The starting design is an antibody Fv modeled against a SpoVT-AbrB domain-containing protein from Alphaproteobacteria. It sits over a basic loop and a neighboring helix, mainly through its heavy chain (HC), with help from the light chain (LC).

Starting design: VH: QVQLQESGPGLVKPSETLSLTCTVSGGSISNDSWSWIRQPPGKGLEWIGYIYSRVVTNYNPSLKSRVTISVDTAKNQFSLNLNSVTAADTAVYYCAREGDLDENYEVKVFAMDVWGQGTPVTVSS VL: DIVMTQSPLSLPVTPGEPASMSCRSSQSLVNFFGLLLLDWYLQKPGQSPQLLIYLASRRFSGVSDRFSGSGSGTNFTLKISRVEAEDVGVYYCMQNLQANYTFGPGTKVDIK

Target: MSAVISVRNGSVYLPAEVVQTYFPDIDAVIVLIRDDRLLVMPVHQATAGGCLLKLRNAKGDRVASARDVFLDQDRLDLIAEELPAHWISEQGALCAELPDQMQS

Modelled complex:
């Protein structure tokens, strides 16, 4: 199952079809970066360290601002369009490999 | 420039299915949002529905049980099927592209920036 | 559903003079980012609708600067600074805050 997401300036952009598939009825996520992998985990309520999954438009595109997570990894300026992502059932999260910042 | 053209029969019998196709030229159908809108004679505009990124559909709740919008990427077309038509479905039918008009990448702002000419459809015995 | 209303429904105008029309929504059209999700379309006689204004106040490419839009929350205004004969037609507002897009009933502008 392939999904496509985007990252821009510390924000993670989930297109409407990804939201419908993996984040139904979800208003918050936890965003982590581990070993150059981005993990986006749905949560049922916002907790410390969680991000609101904000609605971008009526079509269901959403965005989570995770500036602190990207800043901690020295990746705040990263822009990655159409980033391949896949669901990891063992972690309950959507996962994507982050490129080098010079890949633009 | 992207151009849109509706096609389909101008006359449909009651209880049958209205099928229309919108052909897209000068651009790819793959990514944008594509809407159908109708206008009964002498009346205002009514949004029917859209298909977004080929897979995400939303329909006007008053029509939802009878409407299907689909895409054929090989033909660069999107289509409207409206089942079980009555005289109330007599209208001019428009297709439209919803382009993203805002260069602020954080927020996508869609508006119907390209419209077809419209095709009249009459529902009559 | 968000109900859109427009007034007046008929607006006779004199070329060279200003014109103004309003649109109201049954609920606020402000999104999470503070943007007003209200569009204006013009349908000239015998033509398809065309986009004039989006985000309540931004003119679409190629639209004359005689047109200006403004508004807040639930109350929106379209102004024409100097009416020309080519401005005749029906002006529709539309909300796209929610997926069930809804149009107003239109303001028909005619030369007096």
């Amino acid at each position: 199952m392939s999904a496509v997401i985007s990252v821009r300036n510390g924000s993670v952009y989930l297109p409407a079809e990804v939201v419908q598939t993996y984040f139904p009825d979800i208003d918050a996520v936890i965003v982590l970066i581990r070993d150059d992998r981005l993990l986006v985990m749905p949560v049922h309520q916002a907790t410390a360290g969680g991000c609101l999954l904000k609605l971008r438009n009526a079509k269901g595109d959403r965005v989570a601002s995770a500036r602190d997570v990207f800043l901690d990894q020295d990746r705040l300026d990263l822009i990655a369009e159409e980033l391949p992502a896949h669901w990891i059932s063992e972690q309950g999260a959507l996962c994507a490999e982050l490129p080098d910042q010079m890949q633009s | 420039q992207v151009q849109l053209q509706e096609s389909g029969p101008g006359l449909v019998k009651p209880s049958e299915t209205l099928s229309l196709t919108c052909t897209v030229s000068g651009g790819s159908i793959s990514n944008d949002s594509w809407s159908w809108i109708r206008q009964p004679p002498g009346k205002g505009l009514e949004w029917i529905g859209y298909i977004y990124s080929r897979v995400v559909t939303n329909y006007n709740p008053s029509l939802k049980s009878r409407v299907t919008i689909s895409v054929d990427t090989a033909k660069n077309q999107f289509s409207l099927n409206l089942n079980s038509v009555t005289a109330a479905d007599t209208a001019v039918y428009y297709c439209a592209r919803e382009g993203d008009l805002d260069e602020n990448y954080e927020v996508k702002v869609f508006a119907m920036d390209v419209w077809g000419q419209g095709t009249p459809v009459t529902v009559s015995s | 559903d968000i109900v859109m209303t427009q007034s007046p429904l008929s607006l006779p105008v004199t070329p060279g003079e200003p014109a103004s029309m309003s649109c109201r929504s049954s609920q606020s059209l402000v999104n999470f980012f503070g943007l007003l999700l209200l569009d204006w379309y013009l349908q000239k006689p015998g033509q398809s609708p065309q986009l004039l204004i989006y985000l309540a106040s931004r003119r679409f490419s190629g639209v004359s600067d005689r047109f200006s839009g403004s508004g807040s929350g639930t109350n929106f205004t379209l102004k024409i600074s100097r009416v020309e004969a080519e401005d005749v037609g029906v002006y529709y507002c539309m909300q796209n805050l929610q997926a069930n897009y809804t149009f107003g009933p239109g303001t028909k502008v005619d030369i007096k």

Numbering is sequential along each chain, and residues without HC or LC belong to the target. All structures and effects on binding are computed estimates, untested by experiment.

The loop's Lys59 lies against HC Tyr50, HC Tyr52 and HC Phe110, forms a salt bridge with HC Glu98, and hydrogen-bonds to HC Ser33 and LC Tyr101. CDR-H3 runs past Arg56, while CDR-H2 meets the helix at Ala16, Glu17 and Gln20.

Trial 1 pairs HC Ser53→Thr, beside Glu17, with LC Phe33→Tyr, whose original ring grazes Leu55, Arg56 and Val63. Predicted affinity is essentially unchanged, so the starting design remains the running best. The threonine hydrogen-bonds to Glu17, but HC Val56 loses Gln20, perhaps canceling the benefit.

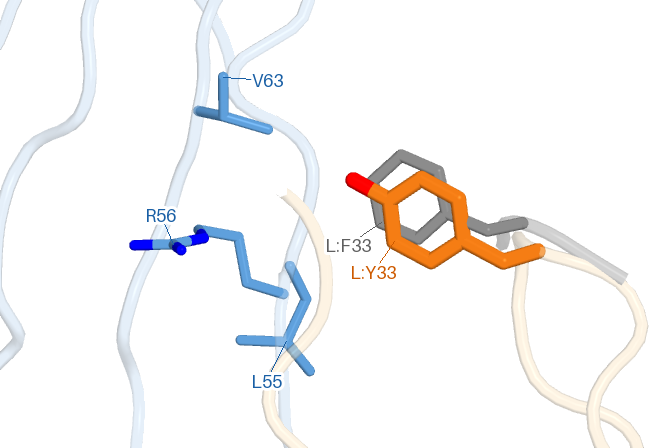
LC Phe33→Tyr, with the old side chain gray, the new one orange, and target Leu55, Arg56 and Val63 blue. Here and below, any dashes link polar atoms that lie close in one sampled model; the text follows the consensus of the predictions, so the two can differ.

Trial 2 makes HC Asp100→Val and HC Asn104→Asp, at positions without steady target contact. Predicted affinity rises, and both are carried forward. Neither new residue engages the target, but salt bridges appear from HC Glu103 to Arg56 and from HC Glu106 to Lys54. Relocating a negative charge may help CDR-H3 present its other acidic groups.

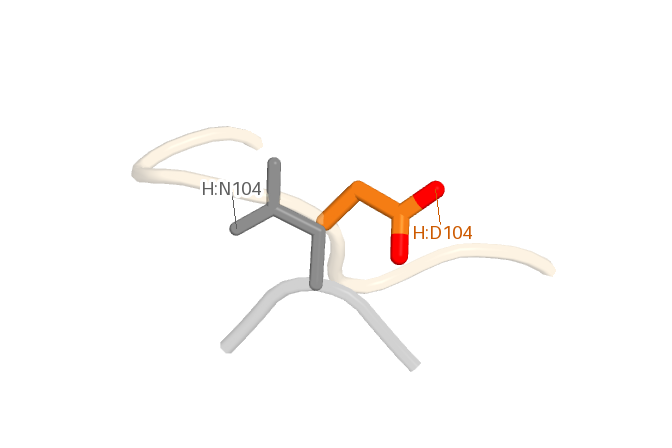
The site of HC Asn104→Asp.

Trial 3 combines HC Ser33→Tyr, at a hydrogen-bond partner of Lys59, with HC Val56→Ala, against Ala16 and Glu17. The pair is expected to reduce affinity sharply. The bond to Lys59 disappears, alanine only grazes Gln20, and HC Tyr52 loses its bond to Asp61. The added ring may crowd the lysine's pocket while alanine leaves the helix uncovered.

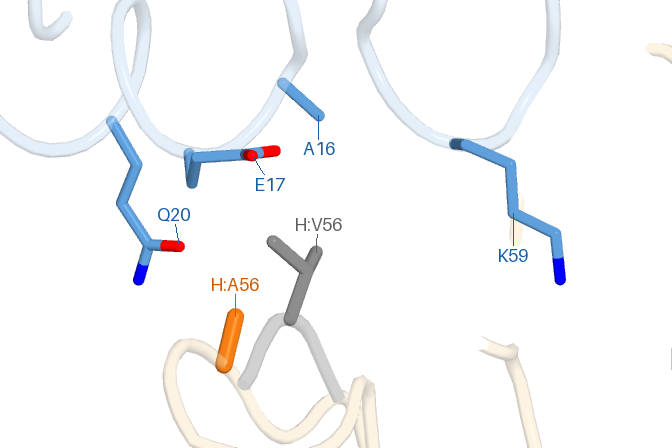
HC Val56→Ala with target Ala16, Glu17, Gln20 and Lys59.

Trial 4 introduces HC Tyr105→Phe, LC Phe32→Met and LC Asn96→Arg. The original residues respectively brush Tyr13, rest against Leu52 and Lys54, and graze Ala58. Predicted affinity falls. HC Phe105 gains a backbone hydrogen bond to Tyr13, but methionine gives up the ring's packing, a plausible cost. Arginine also adds positive charge near a basic loop.

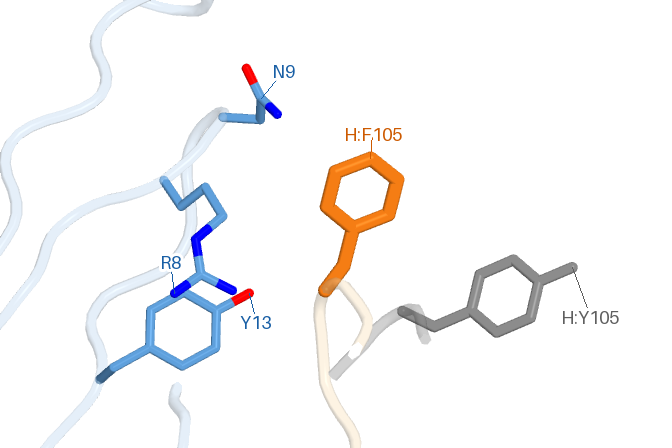
HC Tyr105→Phe with target Arg8, Asn9 and Tyr13.

Trial 5 joins LC Phe32→Met, over Leu52 and Lys54, to HC Ser33→Pro at Lys59 and HC Val107→Ile near Arg56. These are expected to reduce affinity. Isoleucine makes a backbone hydrogen bond to Arg56, which apparently cannot compensate: proline has no hydroxyl for Lys59, and methionine again only skims Leu55.

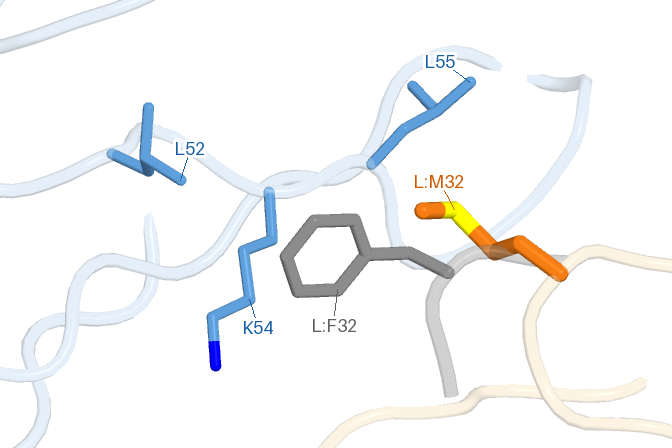
LC Phe32→Met with target Leu52, Lys54 and Leu55.

Trial 6 tests HC Tyr52→Met and HC Glu98→Asp. The tyrosine contacts Ala16 and Lys59 and hydrogen-bonds to Asp61, while the glutamate pairs with Lys59. Predicted affinity falls steeply, and no reliable binding arrangement emerges. Removing a ring while shortening the acid may dismantle the lysine's pocket.

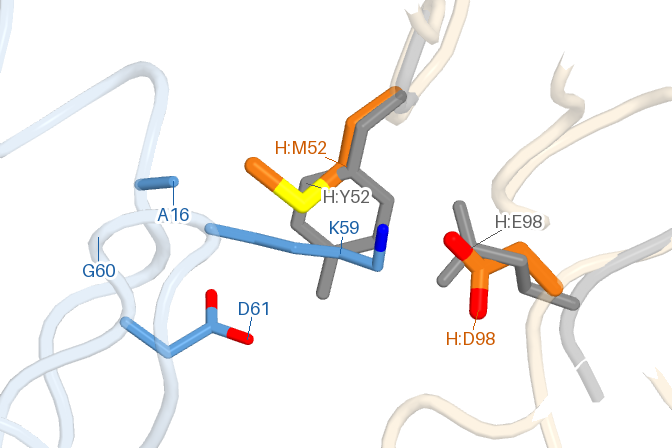
HC Tyr52→Met and HC Glu98→Asp, superimposed on the earlier pose, with target Ala16, Lys59, Gly60 and Asp61.

Trial 7 makes HC Ser53→Arg near Glu17 and HC Phe110→Asn, where the ring lies against Asn57 and Lys59. The result is a fall in predicted affinity. Arginine forms a salt bridge with Glu17, and asparagine hydrogen-bonds to Asn57 while still touching Lys59. Polar groups must shed water to pair, so these bonds may not repay the loss of aromatic surface.

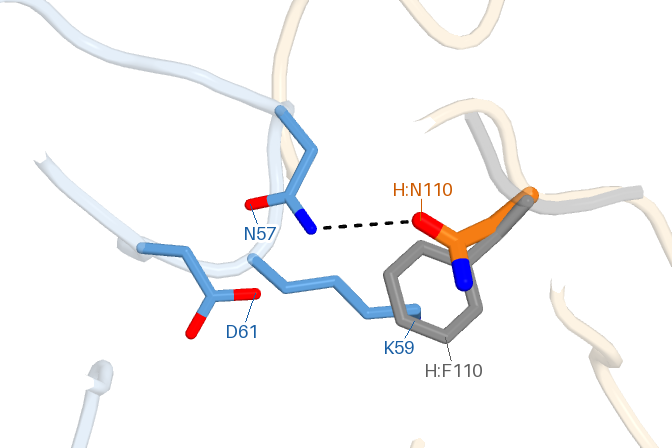
HC Phe110→Asn with target Asn57, Lys59 and Asp61.

Trial 8 combines HC Tyr50→Lys, HC Glu103→Asp and HC Glu106→Thr. The tyrosine flanks Lys59, and the glutamates pair with Arg56 and Lys54, respectively. A large reduction in affinity is expected. The model cannot place this variant with confidence, but adding a lysine and removing an acid probably suits the basic loop poorly.

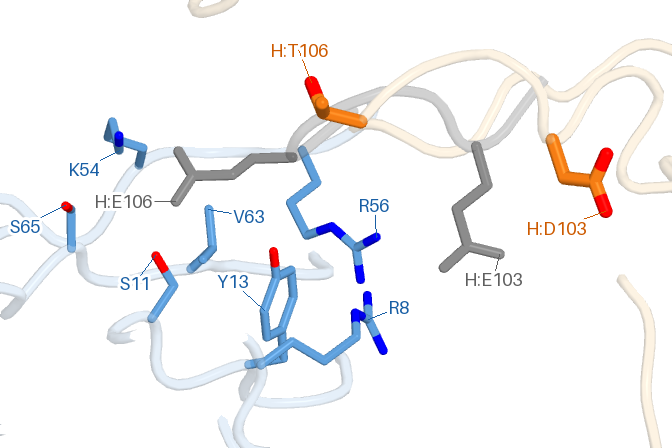
HC Glu106→Thr and HC Glu103→Asp, superimposed on the earlier pose, with target residues including Tyr13, Lys54 and Arg56.

Trial 9 introduces HC Tyr52→Lys, at the ring touching Ala16, Lys59 and Asp61, and HC Lys108→Tyr, alongside Arg56 and Asn57. Predicted affinity falls sharply, and the docking becomes uncertain. Trading a ring for a positive charge beside Lys59 is one likely cause.

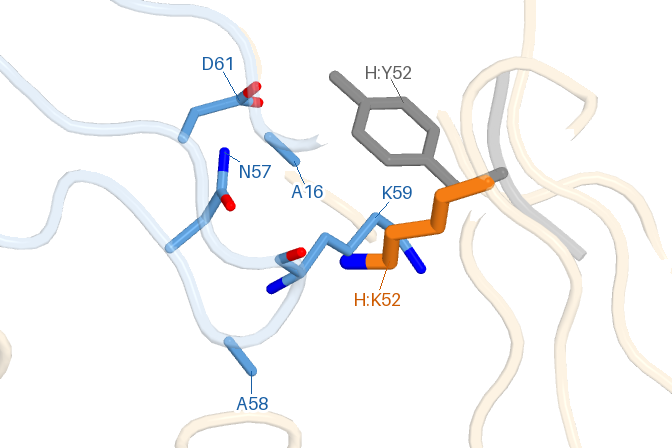
HC Tyr52→Lys, superimposed on the earlier pose, with target residues including Ala16, Lys59 and Asp61.

Trial 10 makes HC Ile29→Val, HC Tyr105→Glu and HC Val109→Ile. Of the old residues, only the tyrosine reaches the target, brushing Tyr13. The set is expected to enhance affinity and becomes the running best. Glutamate lightly touches Arg8, Tyr13 and Arg56, and HC Ile109 grazes Arg56. Attraction to the arginines could explain the gain, although no substitution is isolated.

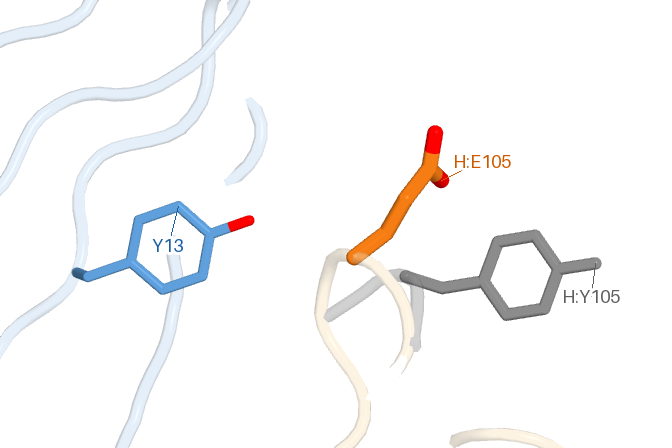
HC Tyr105→Glu with target Tyr13.

Trial 11 tests HC Tyr50→Gln with HC Val107→Gln near Arg56 and LC Leu97→Tyr near Ala58. In the running best, HC Tyr50 both flanks Lys59 and hydrogen-bonds to the Ala58 backbone. Predicted affinity falls markedly. HC Gln50 bonds to Lys59, but the ring's contacts vanish, and HC Glu106 loses Ser11, Tyr13 and Val63. An amide seems a poor replacement for an aromatic wall.

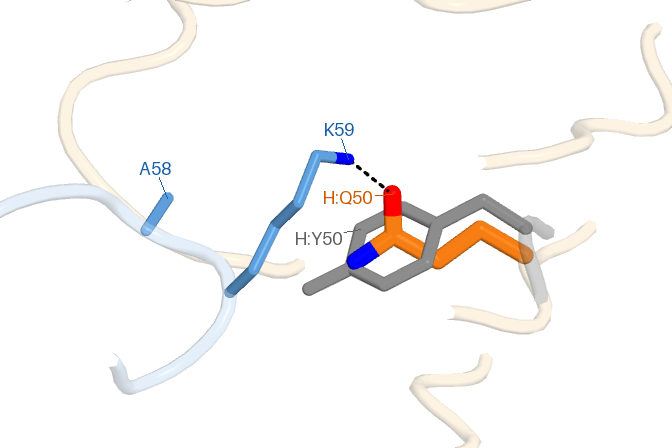
HC Tyr50→Gln with target Ala58 and Lys59.

Trial 12 pairs HC Val107→Ser with LC Ala99→Pro, at residues that skim Arg56 and Ala58, respectively. Predicted affinity holds about level, and neither is kept. New backbone hydrogen bonds to Arg56 may be offset by lost contacts with Ser11, Tyr13 and Gln20.

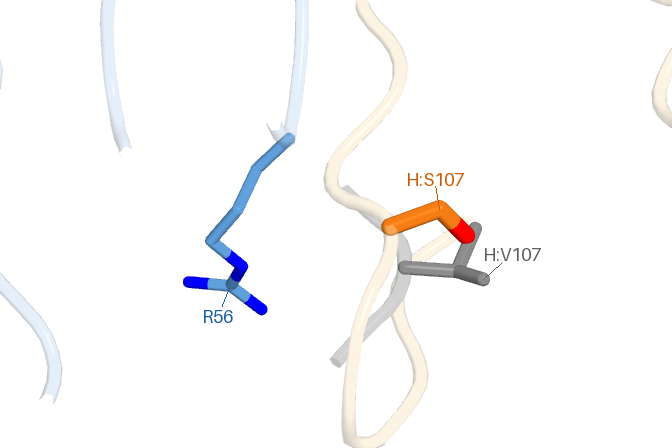
HC Val107→Ser with target Arg56.

Trial 13 combines HC Val55→Phe, against Glu17, with HC Glu105→Met, near Arg8 and Arg56, and HC Lys108→Ile, against Arg56. Together they are expected to reduce affinity greatly. Methionine and isoleucine make backbone bonds to Arg56, but phenylalanine loses hold of the target. Losing that helix contact and an acid may outweigh any relief of repulsion between HC Lys108 and Arg56.

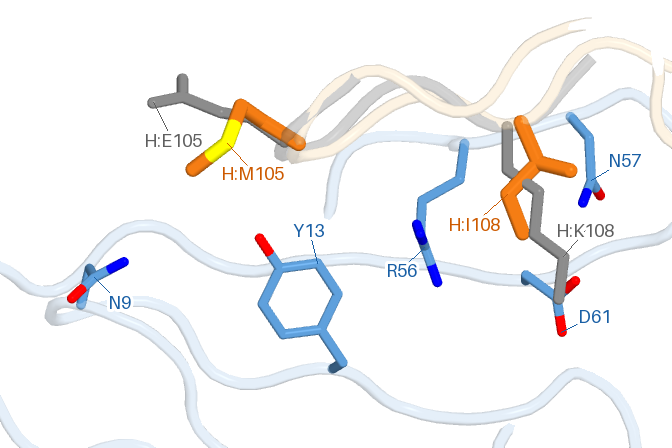
HC Lys108→Ile and HC Glu105→Met with target residues including Tyr13, Arg56 and Asn57.

Trial 14 makes HC Ser33→Ala at Lys59 and HC Val56→Thr, where valine covers Ala16, Glu17 and Gln20. Predicted affinity falls. Alanine touches Lys59 without hydrogen-bonding, and threonine only brushes the helix. The pair probably removes a hydroxyl where it is useful and adds one where a nonpolar group fits better.

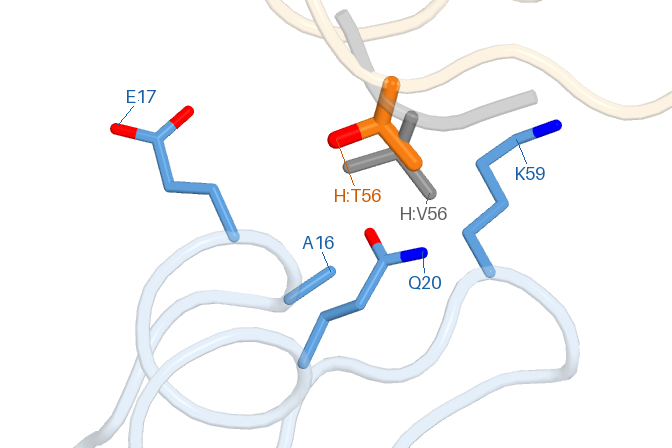
HC Val56→Thr with target Ala16, Glu17, Gln20 and Lys59.

Trial 15 introduces HC Tyr52→Leu, at Ala16, Lys59 and Asp61, and LC Phe32→Ser, at Leu52 and Lys54. Reduced affinity is expected. Leucine retains only Lys59, and serine merely grazes Leu55, suggesting that smaller side chains cannot span the surfaces these rings cover.

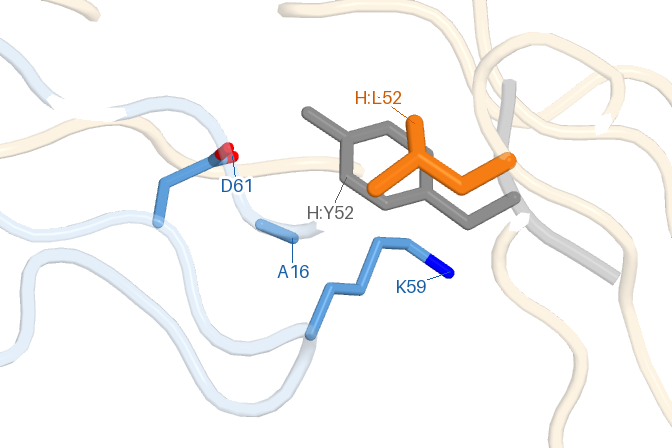
HC Tyr52→Leu with target Ala16, Lys59 and Asp61.

Trial 16 tests HC Tyr50→Val at Ala58 and Lys59, LC Phe33→Val against Lys54, and LC Asn96→Leu near Ala58. Predicted affinity falls steeply. HC Val50 scarcely reaches Lys59, LC Val33 has no steady contact, and leucine still only brushes Ala58. Lost aromatic packing is again a likely explanation.

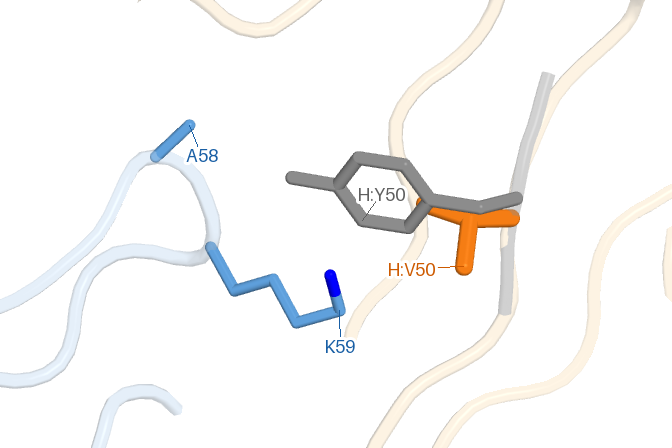
HC Tyr50→Val with target Ala58 and Lys59.

Trial 17 pairs HC Arg54→Ser with HC Asp102→Trp, at positions lacking steady target contact. Predicted affinity rises, and both are kept. Neither new residue holds the target, but HC Asp104, HC Val107 and HC Lys108 gain backbone hydrogen bonds to Arg56, while contacts with Ser11, Gln20 and Ala58 are lost. Similar bonds bring no gain in trial 12, so the contacts alone do not explain this result.

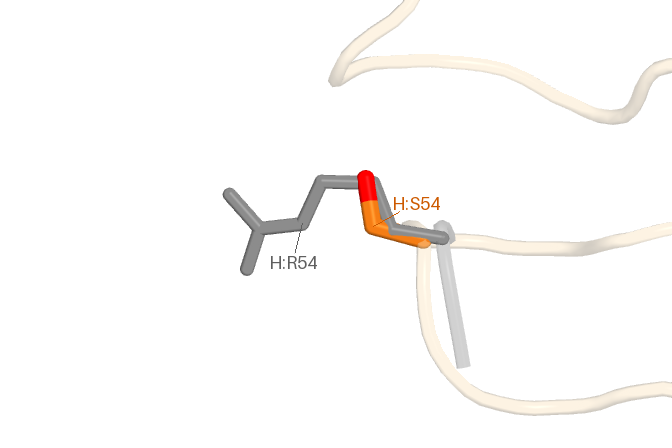
The site of HC Arg54→Ser.

The best design overall carries the substitutions of trials 2, 10 and 17, and its predicted affinity is far above that of the starting design, with a confidently modeled interface.

Final design: VH: QVQLQESGPGLVKPSETLSLTCTVSGGSVSNDSWSWIRQPPGKGLEWIGYIYSSVVTNYNPSLKSRVTISVDTAKNQFSLNLNSVTAADTAVYYCAREGVLWEDEEVKIFAMDVWGQGTPVTVSS VL: DIVMTQSPLSLPVTPGEPASMSCRSSQSLVNFFGLLLLDWYLQKPGQSPQLLIYLASRRFSGVSDRFSGSGSGTNFTLKISRVEAEDVGVYYCMQNLQANYTFGPGTKVDIK

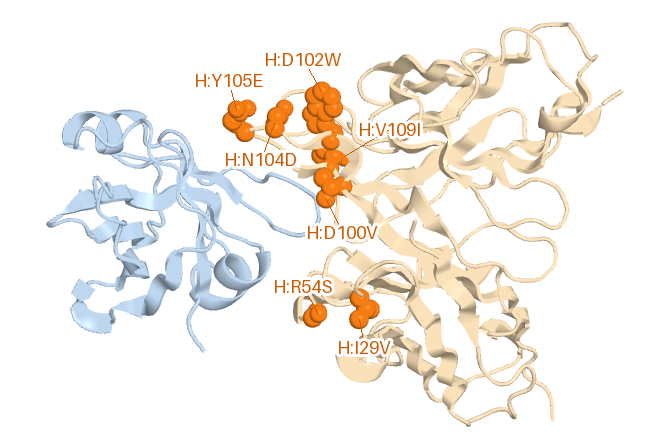
The final complex, with the target pale blue, the binder pale orange, and side chains that differ from the start as orange spheres.

For this target, the predictions favor enclosing Lys59 with aromatic rings at HC Tyr50, HC Tyr52 and HC Phe110, hydroxyls at HC Ser33 and LC Tyr101, and a carboxylate at HC Glu98. They also favor nonpolar HC Val56 against the helix, rings at LC Phe32 and LC Phe33 over Lys54, and an acidic stretch from HC Glu103 to HC Glu106 that meets Arg56 through charge and backbone bonds.

Because the substitutions come in groups, these individual preferences are inferences. Still, every predicted gain comes from changing positions with little or no direct contact. The models argue against trading interface rings for smaller or polar side chains, removing the hydroxyl of HC Ser33, or placing positive charge beside Lys59.